A phenylalanine on one strand of Fas apoptotic inhibitory molecule 1 marks the site studied here, a patch of strands edged by loops that carry both acidic and basic residues. Variants of a helical, 94-residue minibinder were ranked against this target, each compared with the working design, meaning the best one up to that point. Every structure and every effect on binding was computed rather than measured, and reflects how a structure prediction model judged the interface.

Target sequence: MTDLVAVWEIALSDGVHKVEFEHGTTSGKRVVYVDGKEIIRKDWMFKLVGKETFTVGETQAKATINIDAVSGFAYEYTLEINGKSLKKYMENRSRITNTWVLNLDGVDSRIVLEKDTMDVWYNGKRMETAGEFVDDGTETHFSVGDHDCCIKAVSSGKRREGIIHLLIVDEKEIPAMGE

Starting binder sequence: MSAEEIARRVEEASDQFVRDVPGVDPRFERARRRAVRNLKAAVANGEATLDTVEKDVETLIIQLKFLPQSVRKELVRAMRELQRLLDQFEDDNQ

Co-folded model of the target and the binder:
Amino acid sequence: MTDLVAVWEIALSDGVHKVEFEHGTTSGKRVVYVDGKEIIRKDWMFKLVGKETFTVGETQAKATINIDAVSGFAYEYTLEINGKSLKKYMENRSRITNTWVLNLDGVDSRIVLEKDTMDVWYNGKRMETAGEFVDDGTETHFSVGDHDCCIKAVSSGKRREGIIHLLIVDEKEIPAMGE
Amino acid sequence: MSAEEIARRVEEASDQFVRDVPGVDPRFERARRRAVRNLKAAVANGEATLDTVEKDVETLIIQLKFLPQSVRKELVRAMRELQRLLDQFEDDNQ
Repeated sequence: MTDLVAVWEIALSDGVHKVEFEHGTTSGKRVVYVDGKEIIRKDWMFKLVGKETFTVGETQAKATINIDAVSGFAYEYTLEINGKSLKKYMENRSRITNTWVLNLDGVDSRIVLEKDTMDVWYNGKRMETAGEFVDDGTETHFSVGDHDCCIKAVSSGKRREGIIHLLIVDEKEIPAMGE
Repeated sequence: MSAEEIARRVEEASDQFVRDVPGVDPRFERARRRAVRNLKAAVANGEATLDTVEKDVETLIIQLKFLPQSVRKELVRAMRELQRLLDQFEDDNQ
């Protein structure tokens, strides 16, 4: 990649994706790679600035690369996800998801809960779940191989700590990732 | 707002949701009734605190959020009313 001008990493529920952007400052060439796969190629453009929009990941996140001229002969390259700057997107994501990391039968495993949809992801795969209403909240049940998994949504019972989500695997509670 | 009043108004908001959504999942209906009963019992037994009221009201909100998206307008209305009642109760009893 001889004209590589930007690299971004995007954390989505199905995993971390790499976006690479090439820009020819004379030809107007634009090339976009997602996870090493070329998805856009324009070898020549009249306009040296503008936008490129594409989707990323199994979540179908809408990504937009902005090409803006700055003072002099330099360009600025920024990335938006679902209409938000990458920084704001990543900050908001930490508030609306829970992540658990554990080892299952020797396999490094990452389980992600999207709190607004209750969708569950295992190592980038969206899981089929079965929901139950219980006296103290809800339970979301799913299987990873032979492992019985459940995410419980319950009130913390403490003022201002709100609703918490607990992952139970084979009747053992898994601590949340501490980031 | 008193503990007795929030229990009454939470029950009313919960009942209104069920009237607005015919054919709601029977498992939700059973869980909802138990959550309201727990809140009312705590008030009647003199055991209601800020923490226990918060837990019981949040349990209803959790259960509502678990219902399918087809009832989203009614869900949002009910959840916002329950949260408003809880916020008011907490403010009045600080």

## Candidate 1: position 66

The first candidate changed the binder's phenylalanine 66 to aspartate. From the third helix, Phe66 had rested against the target's Met118, Gly131, Glu132, Phe133 and Thr138.

The candidate scored far below the starting design and was dropped. It could not be placed on the target with confidence. A short, charged side chain probably paid heavily for shedding water in this partly nonpolar patch, close to the acidic Glu132.

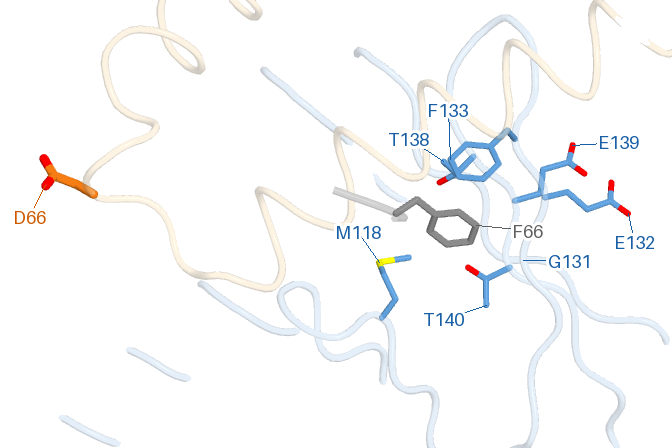
Phenylalanine 66 to aspartate, laid onto the earlier design's pose, with the old side chain gray, the new one orange, and target residues including Met118, Phe133 and Thr138 blue. Dashes in these pictures mark polar contacts in a single prediction; the text counts only contacts that most of the models share.

## Candidate 2: position 28

In the binder's second helix, the mutation was phenylalanine 28 to tyrosine. The original ring had leaned on the target's Phe133.

Predicted affinity was essentially unchanged, so Phe28 stayed. Tyrosine met Phe133 as well, suggesting that the ring supplied the contact and the hydroxyl added little.

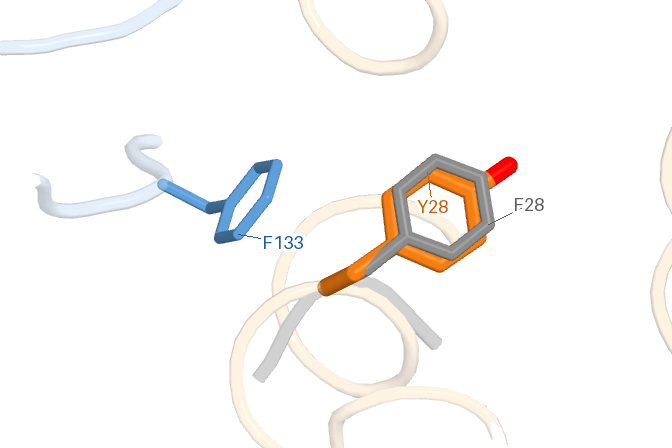
Phenylalanine 28 to tyrosine, beside the target's Phe133.

## Candidate 3: position 59

This candidate changed threonine 59 to asparagine in the third helix, where the threonine had sat against the target's Asp136.

It was far inferior by the score and was set aside. No reliable bound arrangement emerged to explain the loss. Asparagine lacks threonine's branched shape and methyl group, which may have mattered for a close fit against this target loop.

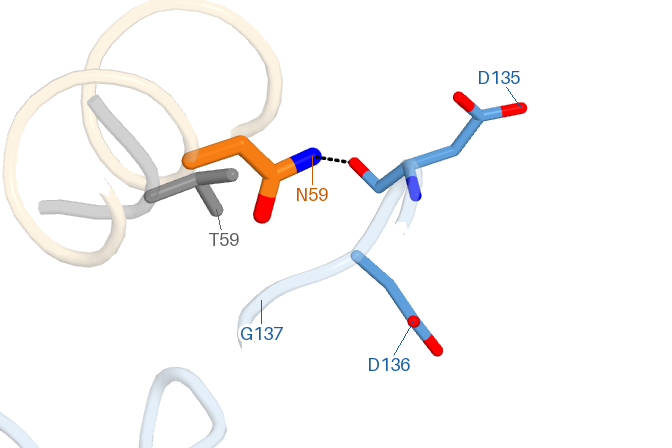
Threonine 59 to asparagine, with the target's Asp135, Asp136 and Gly137.

## Candidate 4: position 54

Earlier in the same helix, a mutation of glutamate 54 to arginine reversed a charge. Glu54 had lain against the target's Arg159 and hydrogen bonded to its backbone.

The change was expected to enhance affinity greatly, and the candidate became the working design. Arg54 stretched along the target's Gly157, Lys158 and Arg159. The binder's Lys55 also reached Gly157, while its Gln94 lost touch with Arg159. Broader packing along the loop apparently outweighed both the lost hydrogen bond and the closeness of two positive charges.

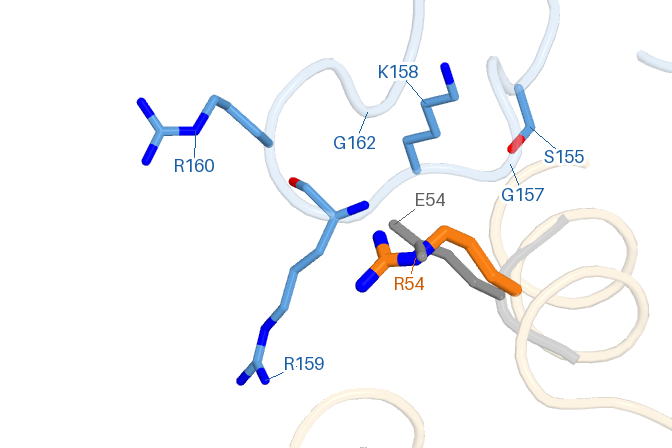
Glutamate 54 to arginine, near the target's Gly157, Lys158 and Arg159.

## Candidate 5: position 66

With Arg54 in place, phenylalanine 66 to aspartate was tried again. The ring still occupied the patch around the target's Met118, Phe133 and Thr138.

The candidate scored far below the working design and was discarded. Its placement was again uncertain, so better packing at the distant loop did not seem to offset a carboxylate here.

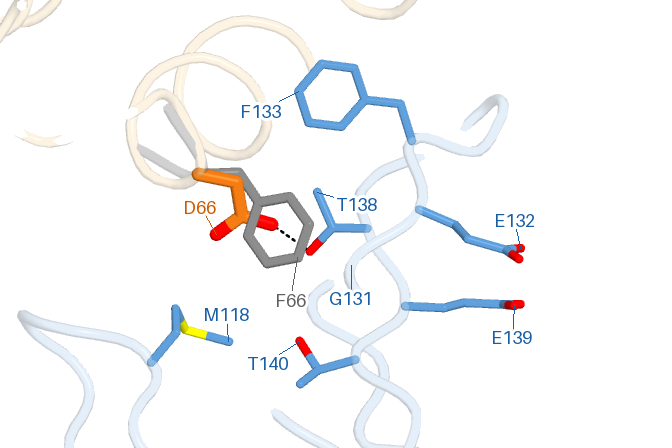
Phenylalanine 66 to aspartate, among the target's Met118, Glu132, Phe133 and Thr138.

## Candidate 6: positions 38, 51 and 65

Three binder mutations came together: asparagine 38 to arginine, aspartate 51 to glutamate and lysine 65 to asparagine. Asn38, in the second helix, had no lasting contact with the target. In the third helix, Asp51 had grazed the target's Gly157, while Lys65 had touched Asp116 and hydrogen bonded to the backbone of Lys115.

The combination scored above the working design, and all three mutations were carried forward. Arg38 hydrogen bonded to the backbone of the target's Asp135, Glu51 settled against Gly157, and Asn65 only brushed Lys115 and Met118. Among other shifts, the binder's Ile61 met the target's Ile163, and its Arg72 bonded to the backbone of Asp116. Longer side chains at 38 and 51 may have helped by reaching the target's loops, but no single mutation could be credited.

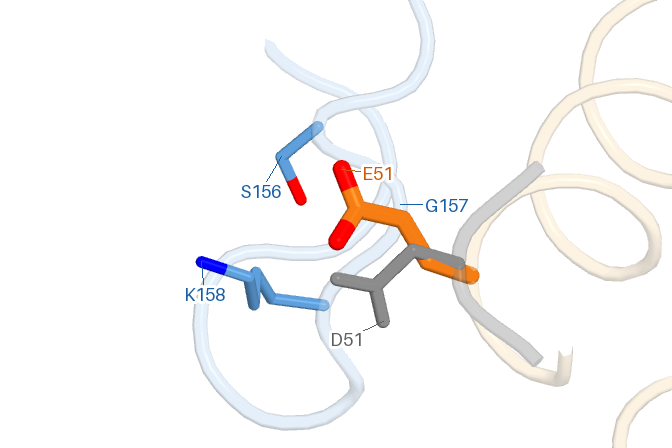
Aspartate 51 to glutamate, with the target's Ser156, Gly157 and Lys158.

## Candidate 7: position 75

The next mutation, leucine 75 to lysine, lay in the fourth helix, at a position with no consistent target contact.

This candidate was superior by the score and became the working design. Lys75 made no consistent contact either. Elsewhere, the binder's Glu58 and Glu90 gained packing against the target's Gly162 and Arg159, respectively, while a few other contacts faded. The contacts did not directly explain the gain, though a small adjustment of the helices was one possibility.

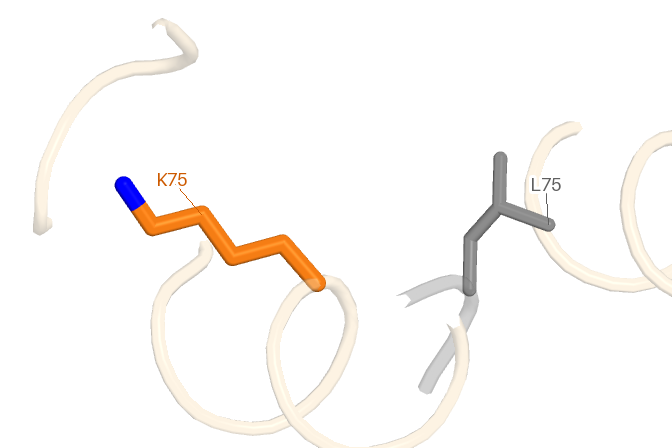
Leucine 75 to lysine, with the old binder laid onto the new pose and no target residue near enough to draw.

## Candidate 8: positions 51, 54 and 91

This candidate combined glutamate 51 to aspartate, arginine 54 to tyrosine and aspartate 91 to proline. Glu51 had touched the target's Gly157, Arg54 had followed the loop from Gly157 to Arg159, and Asp91, in the fourth helix, had formed a salt bridge with Arg159.

The set was expected to reduce affinity and was not kept. Tyr54 packed against Arg159 and hydrogen bonded to it, but covered less of the loop, and Asp51 scarcely reached Gly157. The salt bridges to Arg159 from binder positions 91 and 87 both disappeared. Proline may have disturbed the helix as well as removing a charge, although the three effects could not be separated.

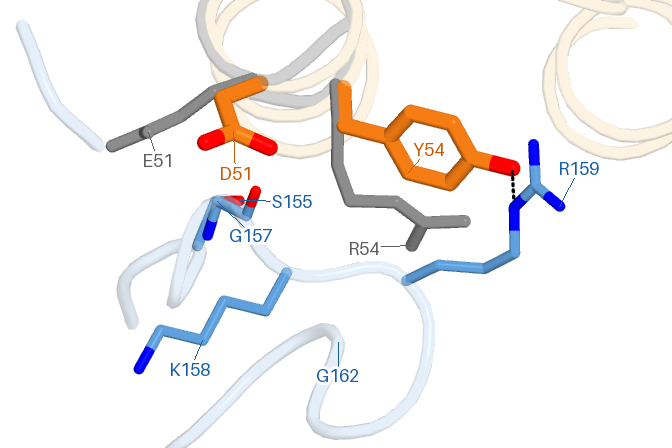
Arginine 54 to tyrosine and glutamate 51 to aspartate, near the target's Gly157, Lys158 and Arg159.

## Candidate 9: position 69

In the loop after the third helix, the mutation was glutamine 69 to histidine. Gln69 had hydrogen bonded to the backbone of the target's Asp116.

The candidate scored about level with the working design, which was retained. His69 had no stable partner on the target, implying that this peripheral bond was worth little, perhaps because water could replace it.

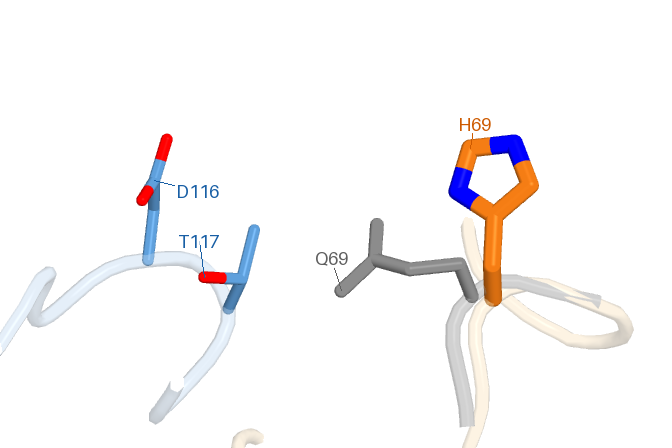
Glutamine 69 to histidine, with the target's Asp116 and Thr117.

## Candidate 10: positions 28, 51 and 91

Here the mutations were phenylalanine 28 to methionine, glutamate 51 to aspartate and aspartate 91 to threonine. The old residues had contacted the target's Phe133, Gly157 and Arg159, respectively, the last through a salt bridge.

A large reduction in affinity was predicted, and the candidate was dropped. With no dependable model of the complex, the cause remained open. Losing a ring, some reach and a charge at once may have weakened several parts of the interface together.

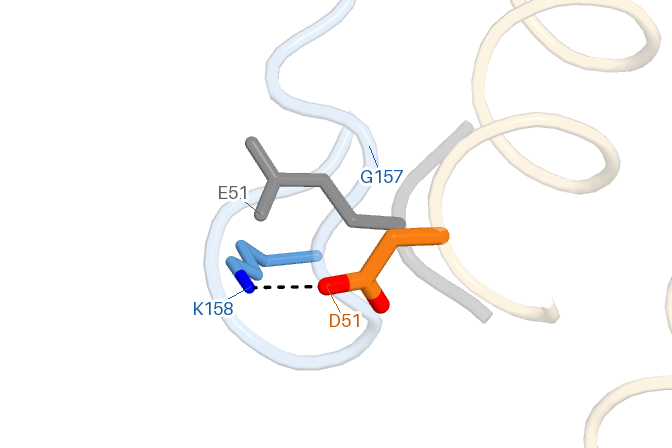
Glutamate 51 to aspartate, beside the target's Gly157 and Lys158.

## Candidate 11: position 66

This candidate changed phenylalanine 66 to leucine. In the working design, the ring lay against the target's Met118, Gly131, Phe133 and Thr138.

The two designs were comparable by the score, and Phe66 stayed. Leucine covered the same residues plus Glu132, and the binder's Leu67 closed against Phe133. An aromatic ring therefore seemed unnecessary for filling this patch.

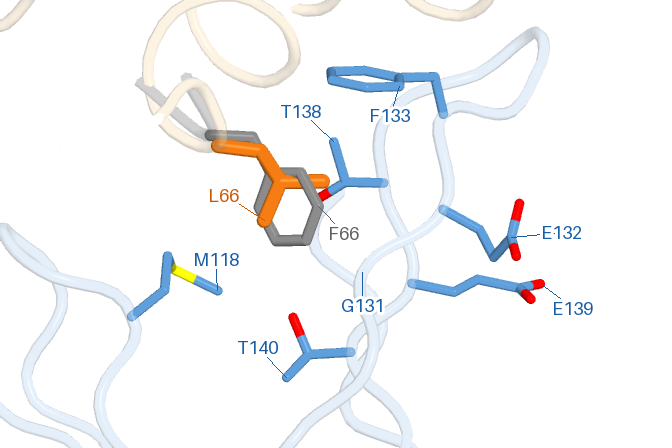
Phenylalanine 66 to leucine, among the target's Met118, Gly131, Phe133 and Thr138.

## Candidate 12: position 66

A mutation of phenylalanine 66 to glutamine put a neutral, polar side chain where the ring had met the target's Met118, Gly131, Phe133 and Thr138.

Affinity was expected to remain about the same, and the mutation was not adopted. Gln66 kept contact with Phe133 and Thr138 and hydrogen bonded to the target's Thr138 and Thr140. Those bonds plausibly made up for the reduced packing. This suggested that aspartate had suffered from its charge or short reach more than from polarity itself.

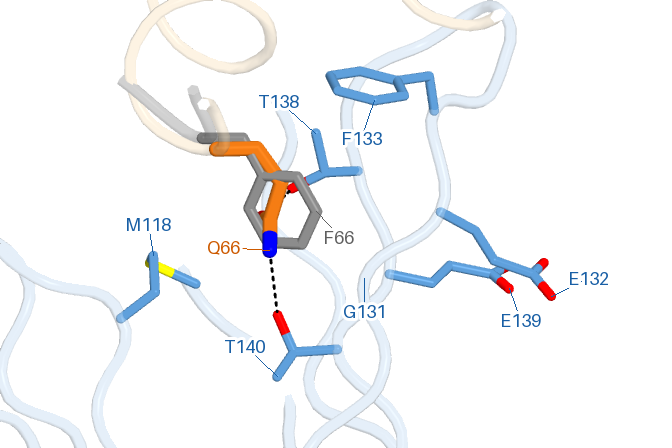
Phenylalanine 66 to glutamine, with the target's Phe133, Thr138 and Thr140.

## Candidate 13: positions 28, 63 and 66

This candidate joined phenylalanine 28 to valine, glutamine 63 to asparagine and phenylalanine 66 to tyrosine. All three old residues had touched the target's Phe133. Gln63, in the third helix, had also met Gly137 and hydrogen bonded to the backbone of Val134.

The result scored far below the working design and was set aside. Each new residue still reached Phe133, and Tyr66 bonded to Thr140, but the shorter Asn63 lost both Val134 and Gly137. The binder's Thr59 left Asp136, and its Glu58 traded a bond to Ser155 for bonds to the nearby target backbone. The third helix may have been seated less well, though no one mutation could be blamed.

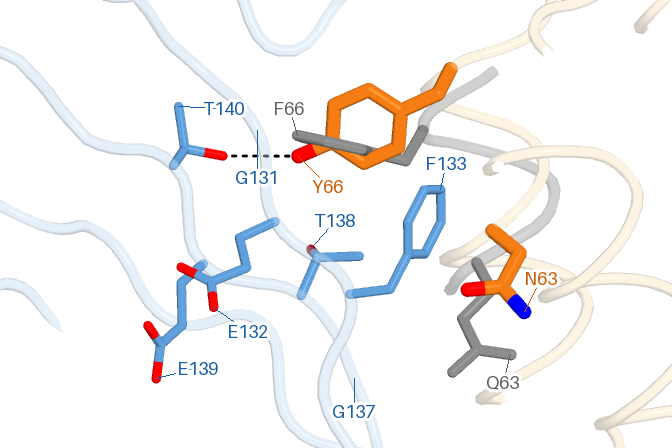
Phenylalanine 66 to tyrosine and glutamine 63 to asparagine, near the target's Phe133, Gly137, Thr138 and Thr140.

## Candidate 14: position 55

The mutation of lysine 55 to serine shortened a third-helix side chain that had rested on the target's Ser155 and Gly157.

The score hardly moved, and Lys55 was retained. Serine only skimmed those residues, so the lysine's packing probably contributed little.

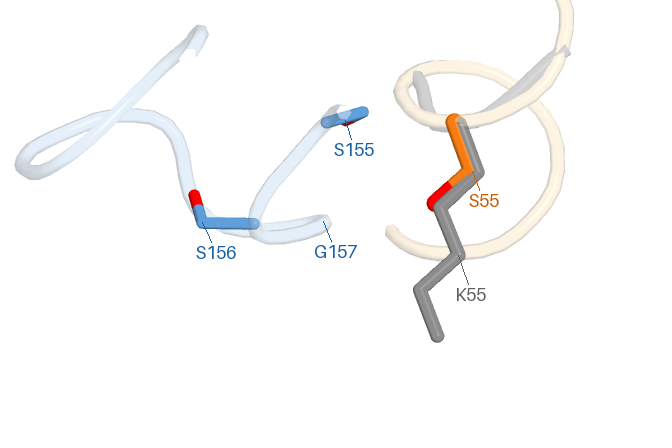
Lysine 55 to serine, with the target's Ser155, Ser156 and Gly157.

## Candidate 15: position 67

Just beyond the third helix, this candidate changed leucine 67 to isoleucine. Leu67 had made only glancing contact with the target's Phe133.

No real change in affinity was predicted, and the working design stood. Ile67 held no regular contact with the target, consistent with a marginal role for this position.

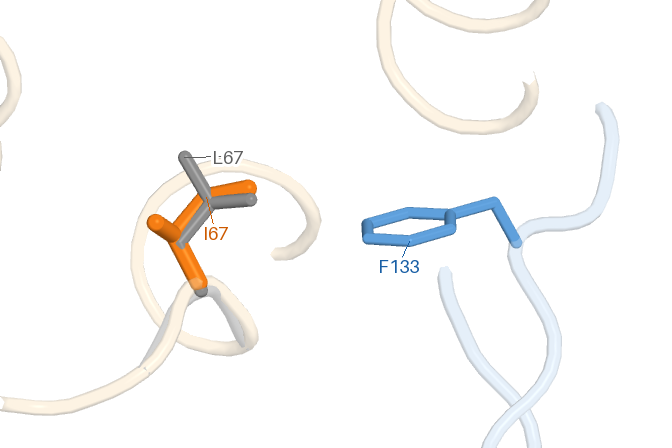
Leucine 67 to isoleucine, near the target's Phe133.

## Candidate 16: position 28

Phenylalanine 28 to tyrosine was tried again, now in a working design where Phe28 still leaned on the target's Phe133.

The candidate scored on a par with that design and was not carried forward. Tyr28 preserved the contact, and its hydroxyl again appeared to be neutral.

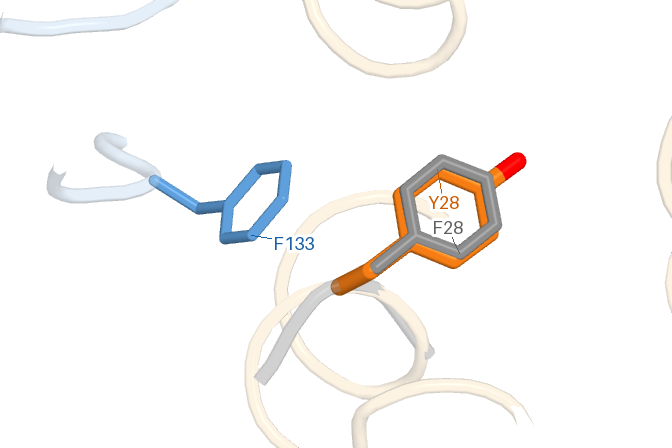
Phenylalanine 28 to tyrosine, shown with the target's Phe133.

## The best design

Candidate 7 was the best overall, scoring far above the start with a confidently predicted interface. It carried asparagine 38 to arginine, aspartate 51 to glutamate, glutamate 54 to arginine, lysine 65 to asparagine and leucine 75 to lysine.

Final binder sequence: MSAEEIARRVEEASDQFVRDVPGVDPRFERARRRAVRRLKAAVANGEATLETVRKDVETLIIQLNFLPQSVRKEKVRAMRELQRLLDQFEDDNQ

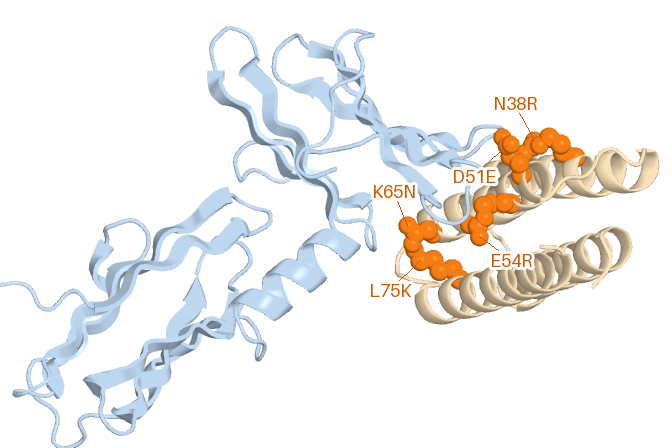
The whole final complex, with the target pale blue, the binder pale orange and the side chains that differ from the start as orange spheres.

## What this target wants from a binder

The predictions favored a binder whose third helix lay across the target's strands. Ile62 sat among the target's Thr138, Ala153, Val154 and Ile163, and Glu58 bonded to Ser155, although neither binder residue was varied. Around the target's Phe133, the favored designs had an aromatic ring at 28, glutamine at 63 and an uncharged side chain at 66, where phenylalanine, leucine and glutamine scored alike.

At the target's Gly157 to Arg159 loop, the predictions strongly favored arginine over glutamate at 54, despite the like charge, and the best design paired Arg159 with Asp87, Glu90 and Asp91 from its fourth helix. Arg38, Glu51 and Asn65 were favored as a group, and Lys75 for reasons the contacts left unclear. Positions 55, 67 and 69 tolerated the replacements tried.

The clearest single changes to avoid were aspartate at 66 and asparagine at 59. The predictions also disfavored combinations that shortened Glu51 while removing the acid at 91, or that trimmed positions 28 and 63 while placing tyrosine at 66.